Let's begin with a glutamate. It sits on a helix of 50S ribosomal protein L15 from an Acidobacteriota bacterium, an acidic side chain beside a strand carrying a lysine and a pair of isoleucines. This surface is our target, and our binder is a nanobody. Every structure and binding outcome here is a computed prediction, with no assay behind it.

Here is the target, which may be just one domain of the protein: MPLHRRLPKRGFNNKFRIEYTEVNLDQLDKLSASEIGLKELVDSGLIHSEAERVKVLARGRLSTAKTIQAQAFSQSAVRKIEESGGKAIIVGKE

And here is the starting nanobody: QVQLQESGGGLVQAGGSLRLSCAAAGRTDSIAYMGWFRQAPGKEREFVGTMYLRNGDTYYADSVKGRFIISRDNAKNTVYLQMNSLKPEDTAVYYCAAFVFDDDTGFLVPYWGQGTQVTVSS

Predicted structure:
Amino acid sequence: MPLHRRLPKRGFNNKFRIEYTEVNLDQLDKLSASEIGLKELVDSGLIHSEAERVKVLARGRLSTAKTIQAQAFSQSAVRKIEESGGKAIIVGKE
Amino acid sequence: QVQLQESGGGLVQAGGSLRLSCAAAGRTDSIAYMGWFRQAPGKEREFVGTMYLRNGDTYYADSVKGRFIISRDNAKNTVYLQMNSLKPEDTAVYYCAAFVFDDDTGFLVPYWGQGTQVTVSS
């Protein structure tokens, strides 16, 4: 290694530390609330804290209209939420 | 491949108003949401509000509800942020974001503008 034997350490601002907690529609369907944000997700035990980043996946379906706030959604999840009369709302934590 | 161009930033006195614009270019038909974020010096980027482009529904951070209004001009692929009753704490660089479904991951991927400075003086 003539120029650089190895990097001394990893940087603290690196994107490989970005993780999402996955939540599926079948899990959300069990909640009675029609407005679901980070507080409701914590209260239900689906996430541990409001500091978590949440992505919503499309397994299952919603039987009622729900307004769901998350940092990421699959395309299928957005479609299913709308088909049940609900709304998918992007809220950022970056 | 989306490019965003913000405009309309500047200096304004407290209590005043500004209107920011964000013009989208490129593959604009794939944009699902557009929104606004802001970053004050020494702070993390903060969510301001988003619009779902299919139906126009908007959502706002609590700190700006009732003062800021997102609107759009579909013919120009442009979203606006009308900022009313501005306060010194609204001083920040304002970024436009476009959220596009990524075919590889199946999730929304943000594209960012370069930012426009808003400074609110007392």

Numbering runs straight along each chain, without an antibody scheme. The binder's CDR2 faces target Glu82, Lys87 and Ile89. Its CDR3 lies across the stretch from Phe73 to Val78 and reaches Ile90, while Tyr33 of CDR1 hydrogen-bonds to the backbone of target Ala88. Framework residues cover the target's tail, Val91 to Glu94. Each trial builds on the best design so far, which I'll call the reference.

## Serine at 52

The Y52S variant is predicted to lose affinity. In the reference, Tyr52 of CDR2 rests against target Glu82 and hydrogen-bonds to it. With serine, no reliable complex emerges. The hydroxyl survives, but probably on too short a side chain to reach the glutamate. We keep tyrosine.

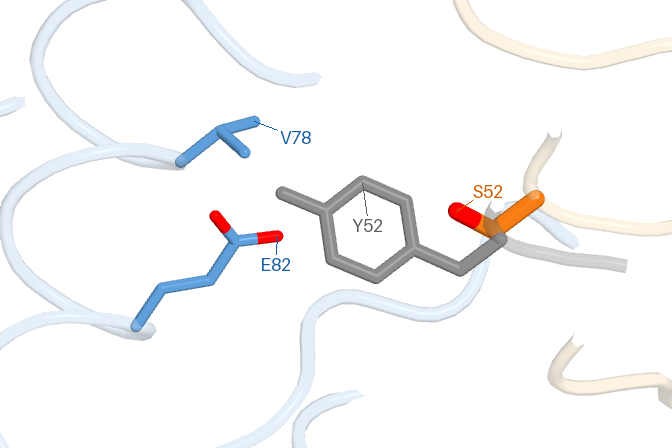
Y52S near target Val78 and Glu82, with the old side chain in gray, the new one in orange and target residues in blue. These views use one predicted model apiece and draw its polar contacts as dashes; a bond that most other predictions lack is treated as absent in the text.

## Acids at 52 and 107

Against the reference, Y52D+F107E is predicted to make a poorer binder. Its placement on the target is uncertain. Aspartate could be repelled by target Glu82, while glutamate replaces a CDR3 ring that lay against target Lys55, Leu57, Phe73 and Ser74. Either could be costly, and we can't separate them. Neither is kept.

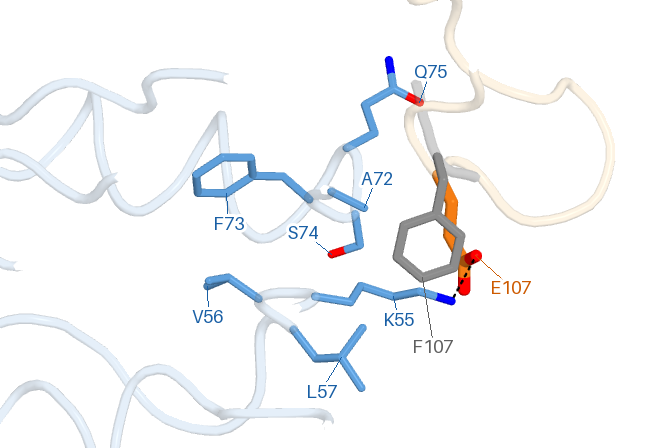
F107E among target Lys55, Leu57 and the stretch from Ala72 to Gln75.

## Leucine at 59

Under Y59L, the computed affinity moves downward. Tyr59 of CDR2 hydrogen-bonds to target Gln69 and lies over Ile89 and Val91; the variant finds no dependable fit. Leucine is hydrophobic too, but my inference is that this patch prefers the flat ring and its polar tip. Tyrosine stays.

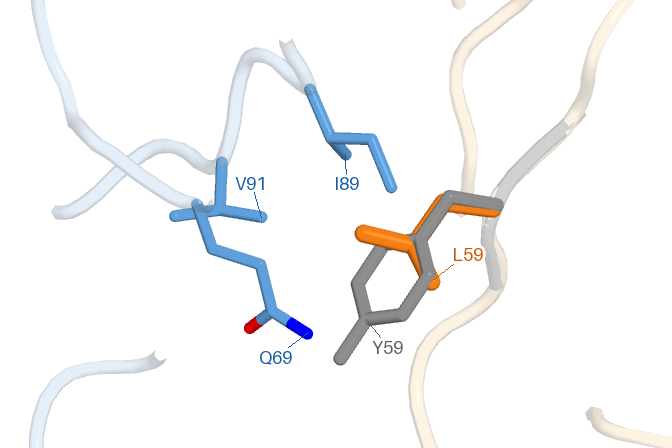
Y59L laid onto the earlier design's pose, beside target Gln69, Ile89 and Val91.

## Asparagine at 54

The R54N variant loses predicted affinity. Arg54, also in CDR2, forms a salt bridge with target Glu82. Asparagine is shorter and neutral, which may be why the complex can no longer be modelled with confidence. We hold on to the arginine.

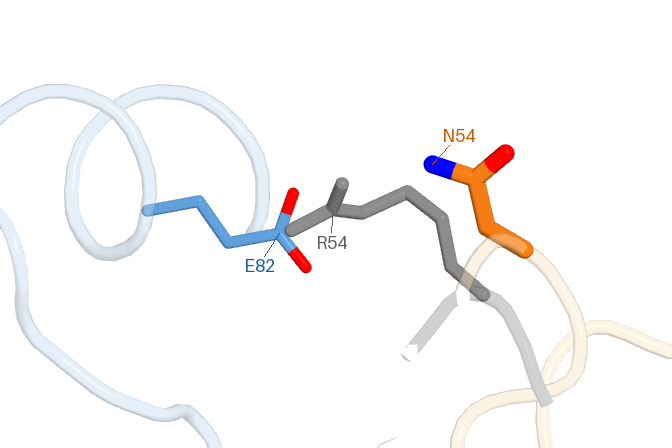
R54N and target Glu82.

## Leucine at 32, phenylalanine at 52

Compared with the reference, A32L+Y52F is expected to bind more weakly. No clear binding arrangement appears. Ala32 in CDR1 had no lasting contact with the target, whereas phenylalanine at 52 lacks the hydroxyl that bonded to target Glu82. That loss is a plausible cause, though added bulk at 32 could also matter. We drop both.

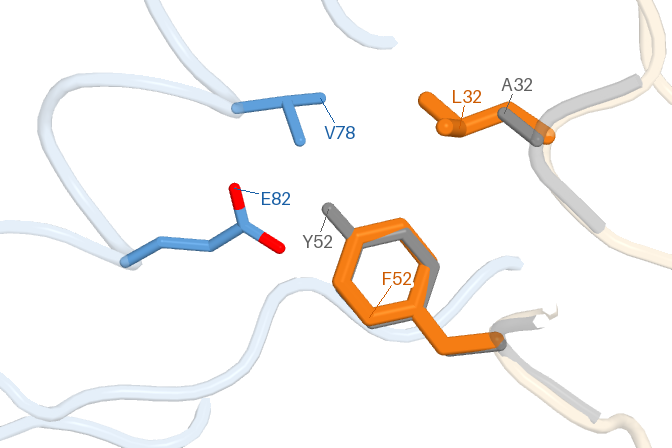
A32L+Y52F, with target Val78 and Glu82.

## Lysine at 59

With Y59K, modelled affinity falls. The tyrosine's contacts with target Gln69, Ile89 and Val91 give way to an uncertain pose. Lysine can donate a hydrogen bond, but a flexible, charged chain is probably a poor cover for isoleucine and valine. The reference stands.

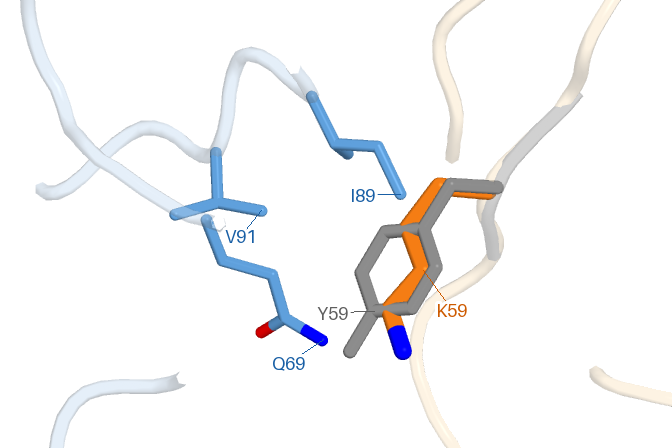
Y59K placed on the earlier design's pose, with target Gln69, Ile89 and Val91.

## Arginine at 52

The Y52R variant is predicted to gain affinity. The tyrosine's hydrogen bond to target Glu82 becomes a salt bridge, alongside the one from binder Arg54. Arginine likely suits the spot because it retains long reach and hydrogen-bond donors while adding a complementary charge. Elsewhere, binder Trp112 settles against target Lys93, and binder Thr50 loses its hydrogen bond to the backbone of target Ile90. This is our new reference.

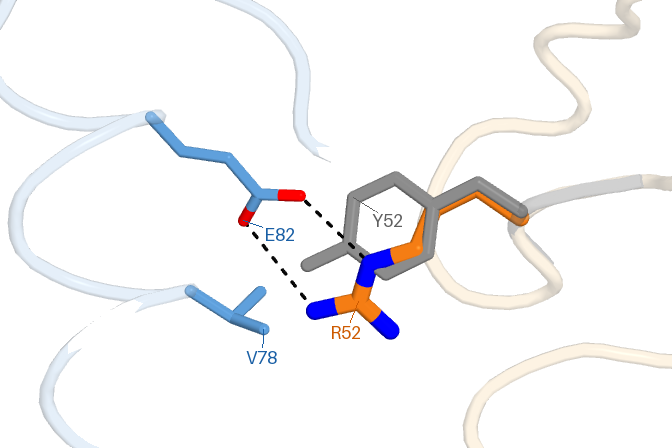
Y52R beside target Val78 and Glu82.

## Arginine at 59

Against this reference, Y59R is predicted to make a far poorer binder. Tyr59 was bonding to target Gln69 and touching Ile89, and without it the pose is again unreliable. Leucine, lysine and arginine all lack the aromatic ring, which suggests that the ring matters here. Tyrosine remains.

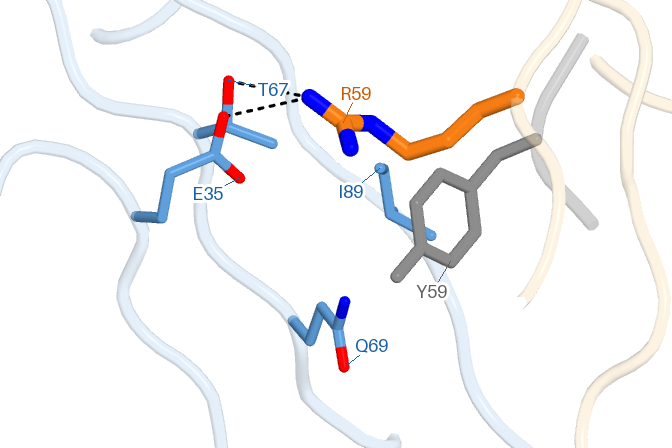
Y59R with target Glu35, Thr67, Gln69 and Ile89.

## Phenylalanine at 52, threonine at 109

Under R52F+V109T, computed affinity drops sharply. The binder has no convincing position on the target. Phenylalanine cannot replace the salt bridge to target Glu82, while Val109 in CDR3 had no steady contact to lose. I suspect position 52, but phenylalanine is again not tested alone. Both changes are set aside.

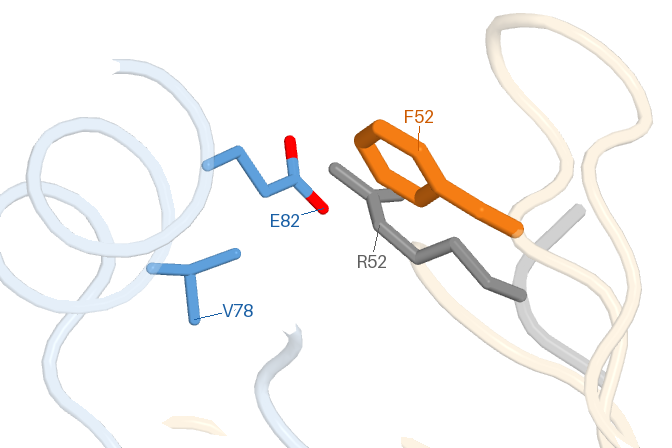
R52F near target Val78 and Glu82.

## Leucine at 52, glycine at 54

The R52L+R54G variant suffers a large predicted loss of affinity. Both arginines were paired with target Glu82, and neither replacement offers a charge or a side-chain hydrogen bond. The glutamate presumably goes without a partner, and no trustworthy complex forms. We keep the arginines.

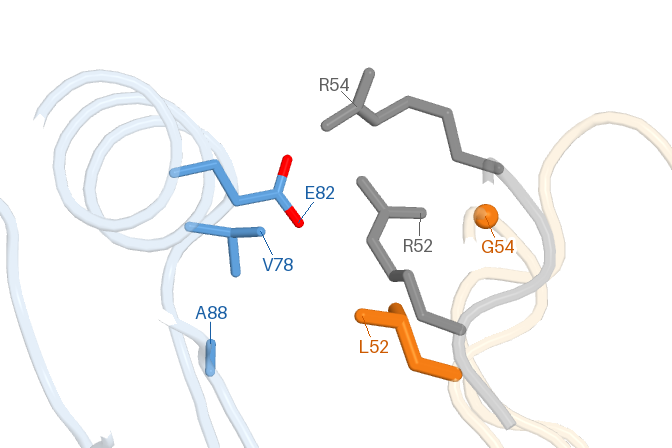
R52L+R54G with target Val78, Glu82 and Ala88.

## Methionine at 107

Relative to the reference, F107M is predicted to make a far better binder. Methionine keeps the phenylalanine's contacts with target Lys55, Leu57, Phe73 and Ser74, and also reaches Ala72. A flexible nonpolar chain may follow this surface more closely than a rigid ring can. The gain comes even though binder Tyr33 stops packing against target Ala88 and a salt bridge between binder Glu44 and target Lys93 disappears. We carry Met107 forward.

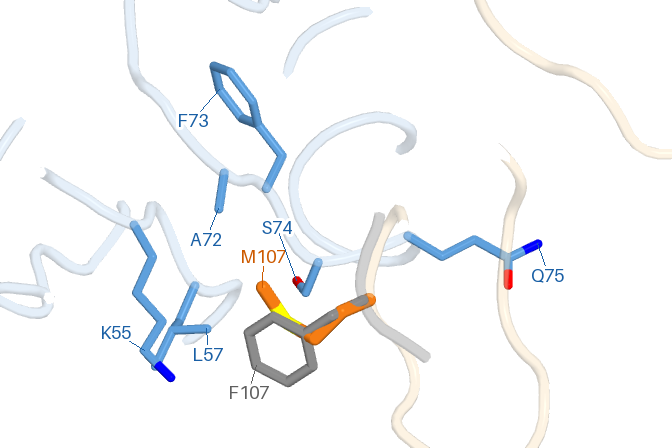
F107M among target Lys55, Leu57, Ala72, Phe73, Ser74 and Gln75.

## Lysine at 52

With R52K, modelled affinity moves steeply downward. Notice that the charge is conserved, yet the salt bridge to target Glu82 gives way to an unsettled pose. So charge alone seems insufficient. Arginine and tyrosine both carry a flat, hydrogen-bonding group far from the backbone, and that may be what lysine is missing. Arg52 stays.

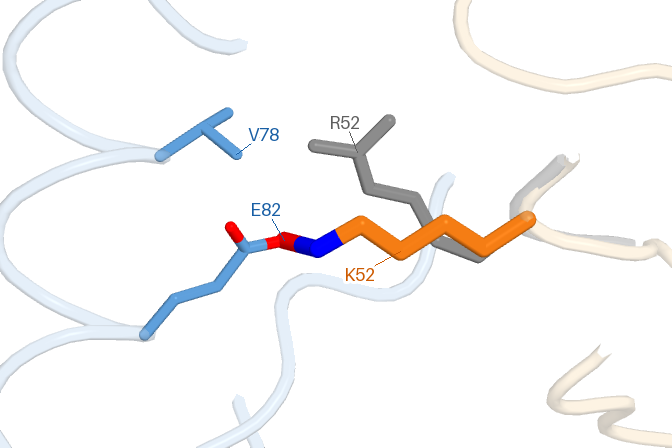
R52K next to target Val78 and Glu82.

## Leucine at 101, histidine at 106

The F101L+G106H variant gains predicted affinity. Both positions are in CDR3. Leucine still touches target Gln75 but gives up the phenylalanine's contact with Val78. Histidine keeps the hydrogen bond that glycine made to Gln75, backbone to backbone. Binder Leu108 now leans on Gln75 too, and the salt bridge from binder Glu44 to target Lys93 returns. The loop may sit more snugly, but we can't credit either change alone. Both enter the reference.

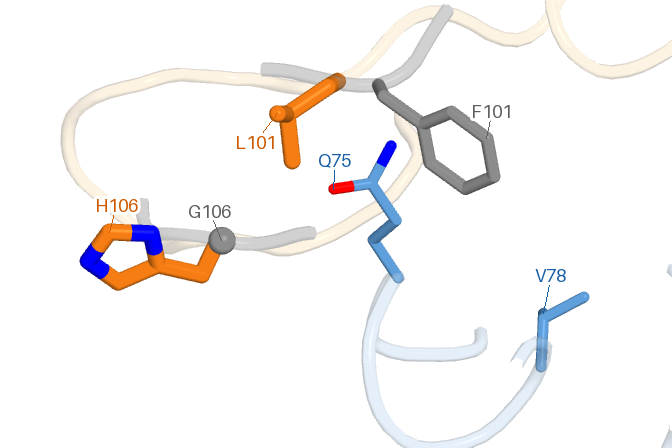
F101L+G106H with target Gln75 and Val78.

## Lysine at 99

Against the reference, F99K is expected to bind far more weakly. Phe99 in CDR3 lies on target Ile90, as do binder Tyr33 and Leu108. Lysine would put a charge into this hydrophobic cluster, a likely reason that no firm pose is found. We retain phenylalanine.

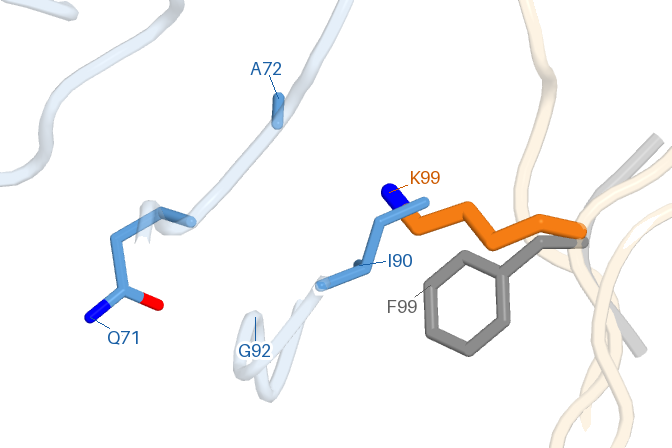
F99K laid onto the earlier design's pose, near target Gln71, Ala72, Ile90 and Gly92.

## Tryptophan at 101

Under L101W, predicted affinity falls a long way. Yet tryptophan keeps the contact with target Gln75 and recovers Val78, and binder Trp112 picks up target Glu94. In exchange, binder Leu108 leaves Gln75 and binder Arg45 leaves target Lys93. Perhaps the bulky ring displaces its neighbors, though these contacts don't readily explain so large a loss. Leucine stays.

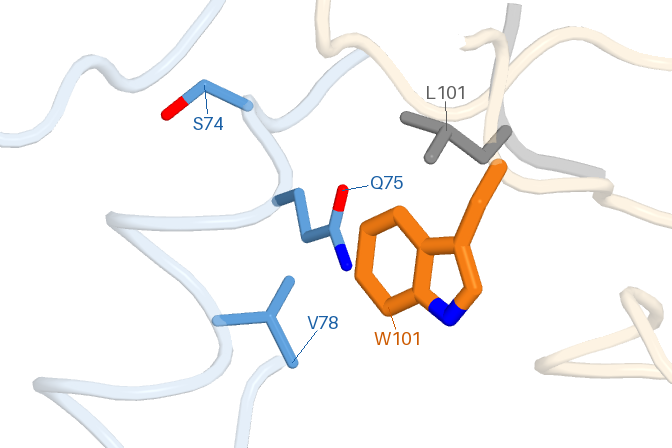
L101W with target Ser74, Gln75 and Val78.

## Glycine at 52

The R52G variant is predicted to lose much of its affinity. Glycine leaves no side chain to pair with target Glu82, and may loosen CDR2 as well. The pose becomes doubtful even with binder Arg54 still present, so that neighbor apparently cannot compensate. The reference is unchanged.

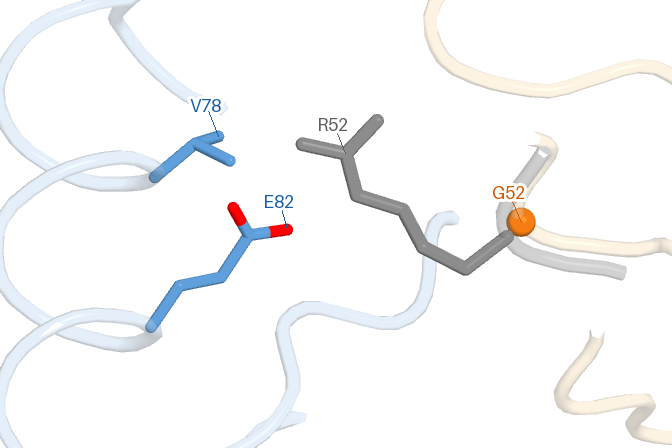
R52G beside target Val78 and Glu82.

## Threonine at 100

Against the reference, V100T leaves predicted binding about the same. Neither valine nor the similarly shaped threonine makes steady contact with the target from this CDR3 position. Elsewhere, binder Tyr33 and Tyr59 gain packing on target Ala88 and Val91, respectively, while binder Glu44, Arg45 and Pro110 lose contacts with target Lys93 and Glu94. With no clear advantage, we keep valine.

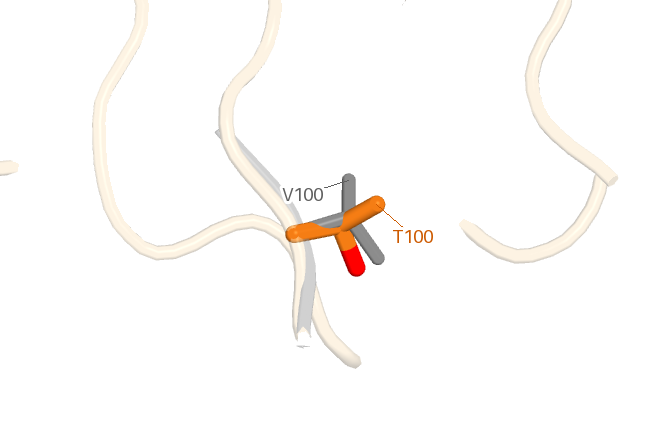
V100T, with no target residue close enough to be drawn.

## What this target wants

The best design overall carries Y52R+F101L+G106H+F107M. It has a confidently modelled interface and is predicted to bind far better than the starting nanobody.

Here is its sequence: QVQLQESGGGLVQAGGSLRLSCAAAGRTDSIAYMGWFRQAPGKEREFVGTMRLRNGDTYYADSVKGRFIISRDNAKNTVYLQMNSLKPEDTAVYYCAAFVLDDDTHMLVPYWGQGTQVTVSS

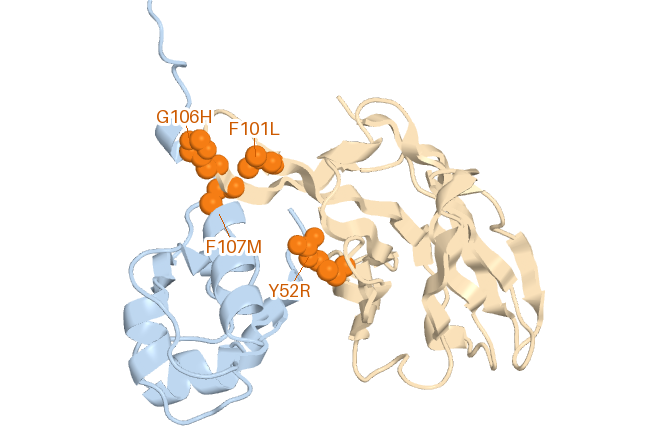
The whole final complex, with the target in pale blue, the binder in pale orange and side chains that differ from the start as orange spheres.

So let's return to our glutamate. The predictions favor arginines at binder positions 52 and 54, both paired with target Glu82. Along the neighboring strand, they favor keeping the binder's aromatic rings, Tyr59 on target Ile89 and Phe99 on target Ile90. Binder Tyr33 bonds to that strand's backbone, binder Asp57 pairs with target Lys87, and the framework covers the tail, though no trial tests those residues.

In CDR3, the predictions favor flexible, nonpolar methionine at 107, against target Leu57 and the loop from Ala72 to Ser74. They also favor leucine at 101 and histidine at 106, taken as a pair, beside target Gln75.

What they disfavor is a short side chain or even lysine at 52, asparagine at 54, leucine or a positive charge at 59, lysine at 99 and the bulk of tryptophan at 101. In these models, the target rewards charge at its glutamate and nonpolar cover on its hydrophobic patches, provided the side chain also has a shape that fits.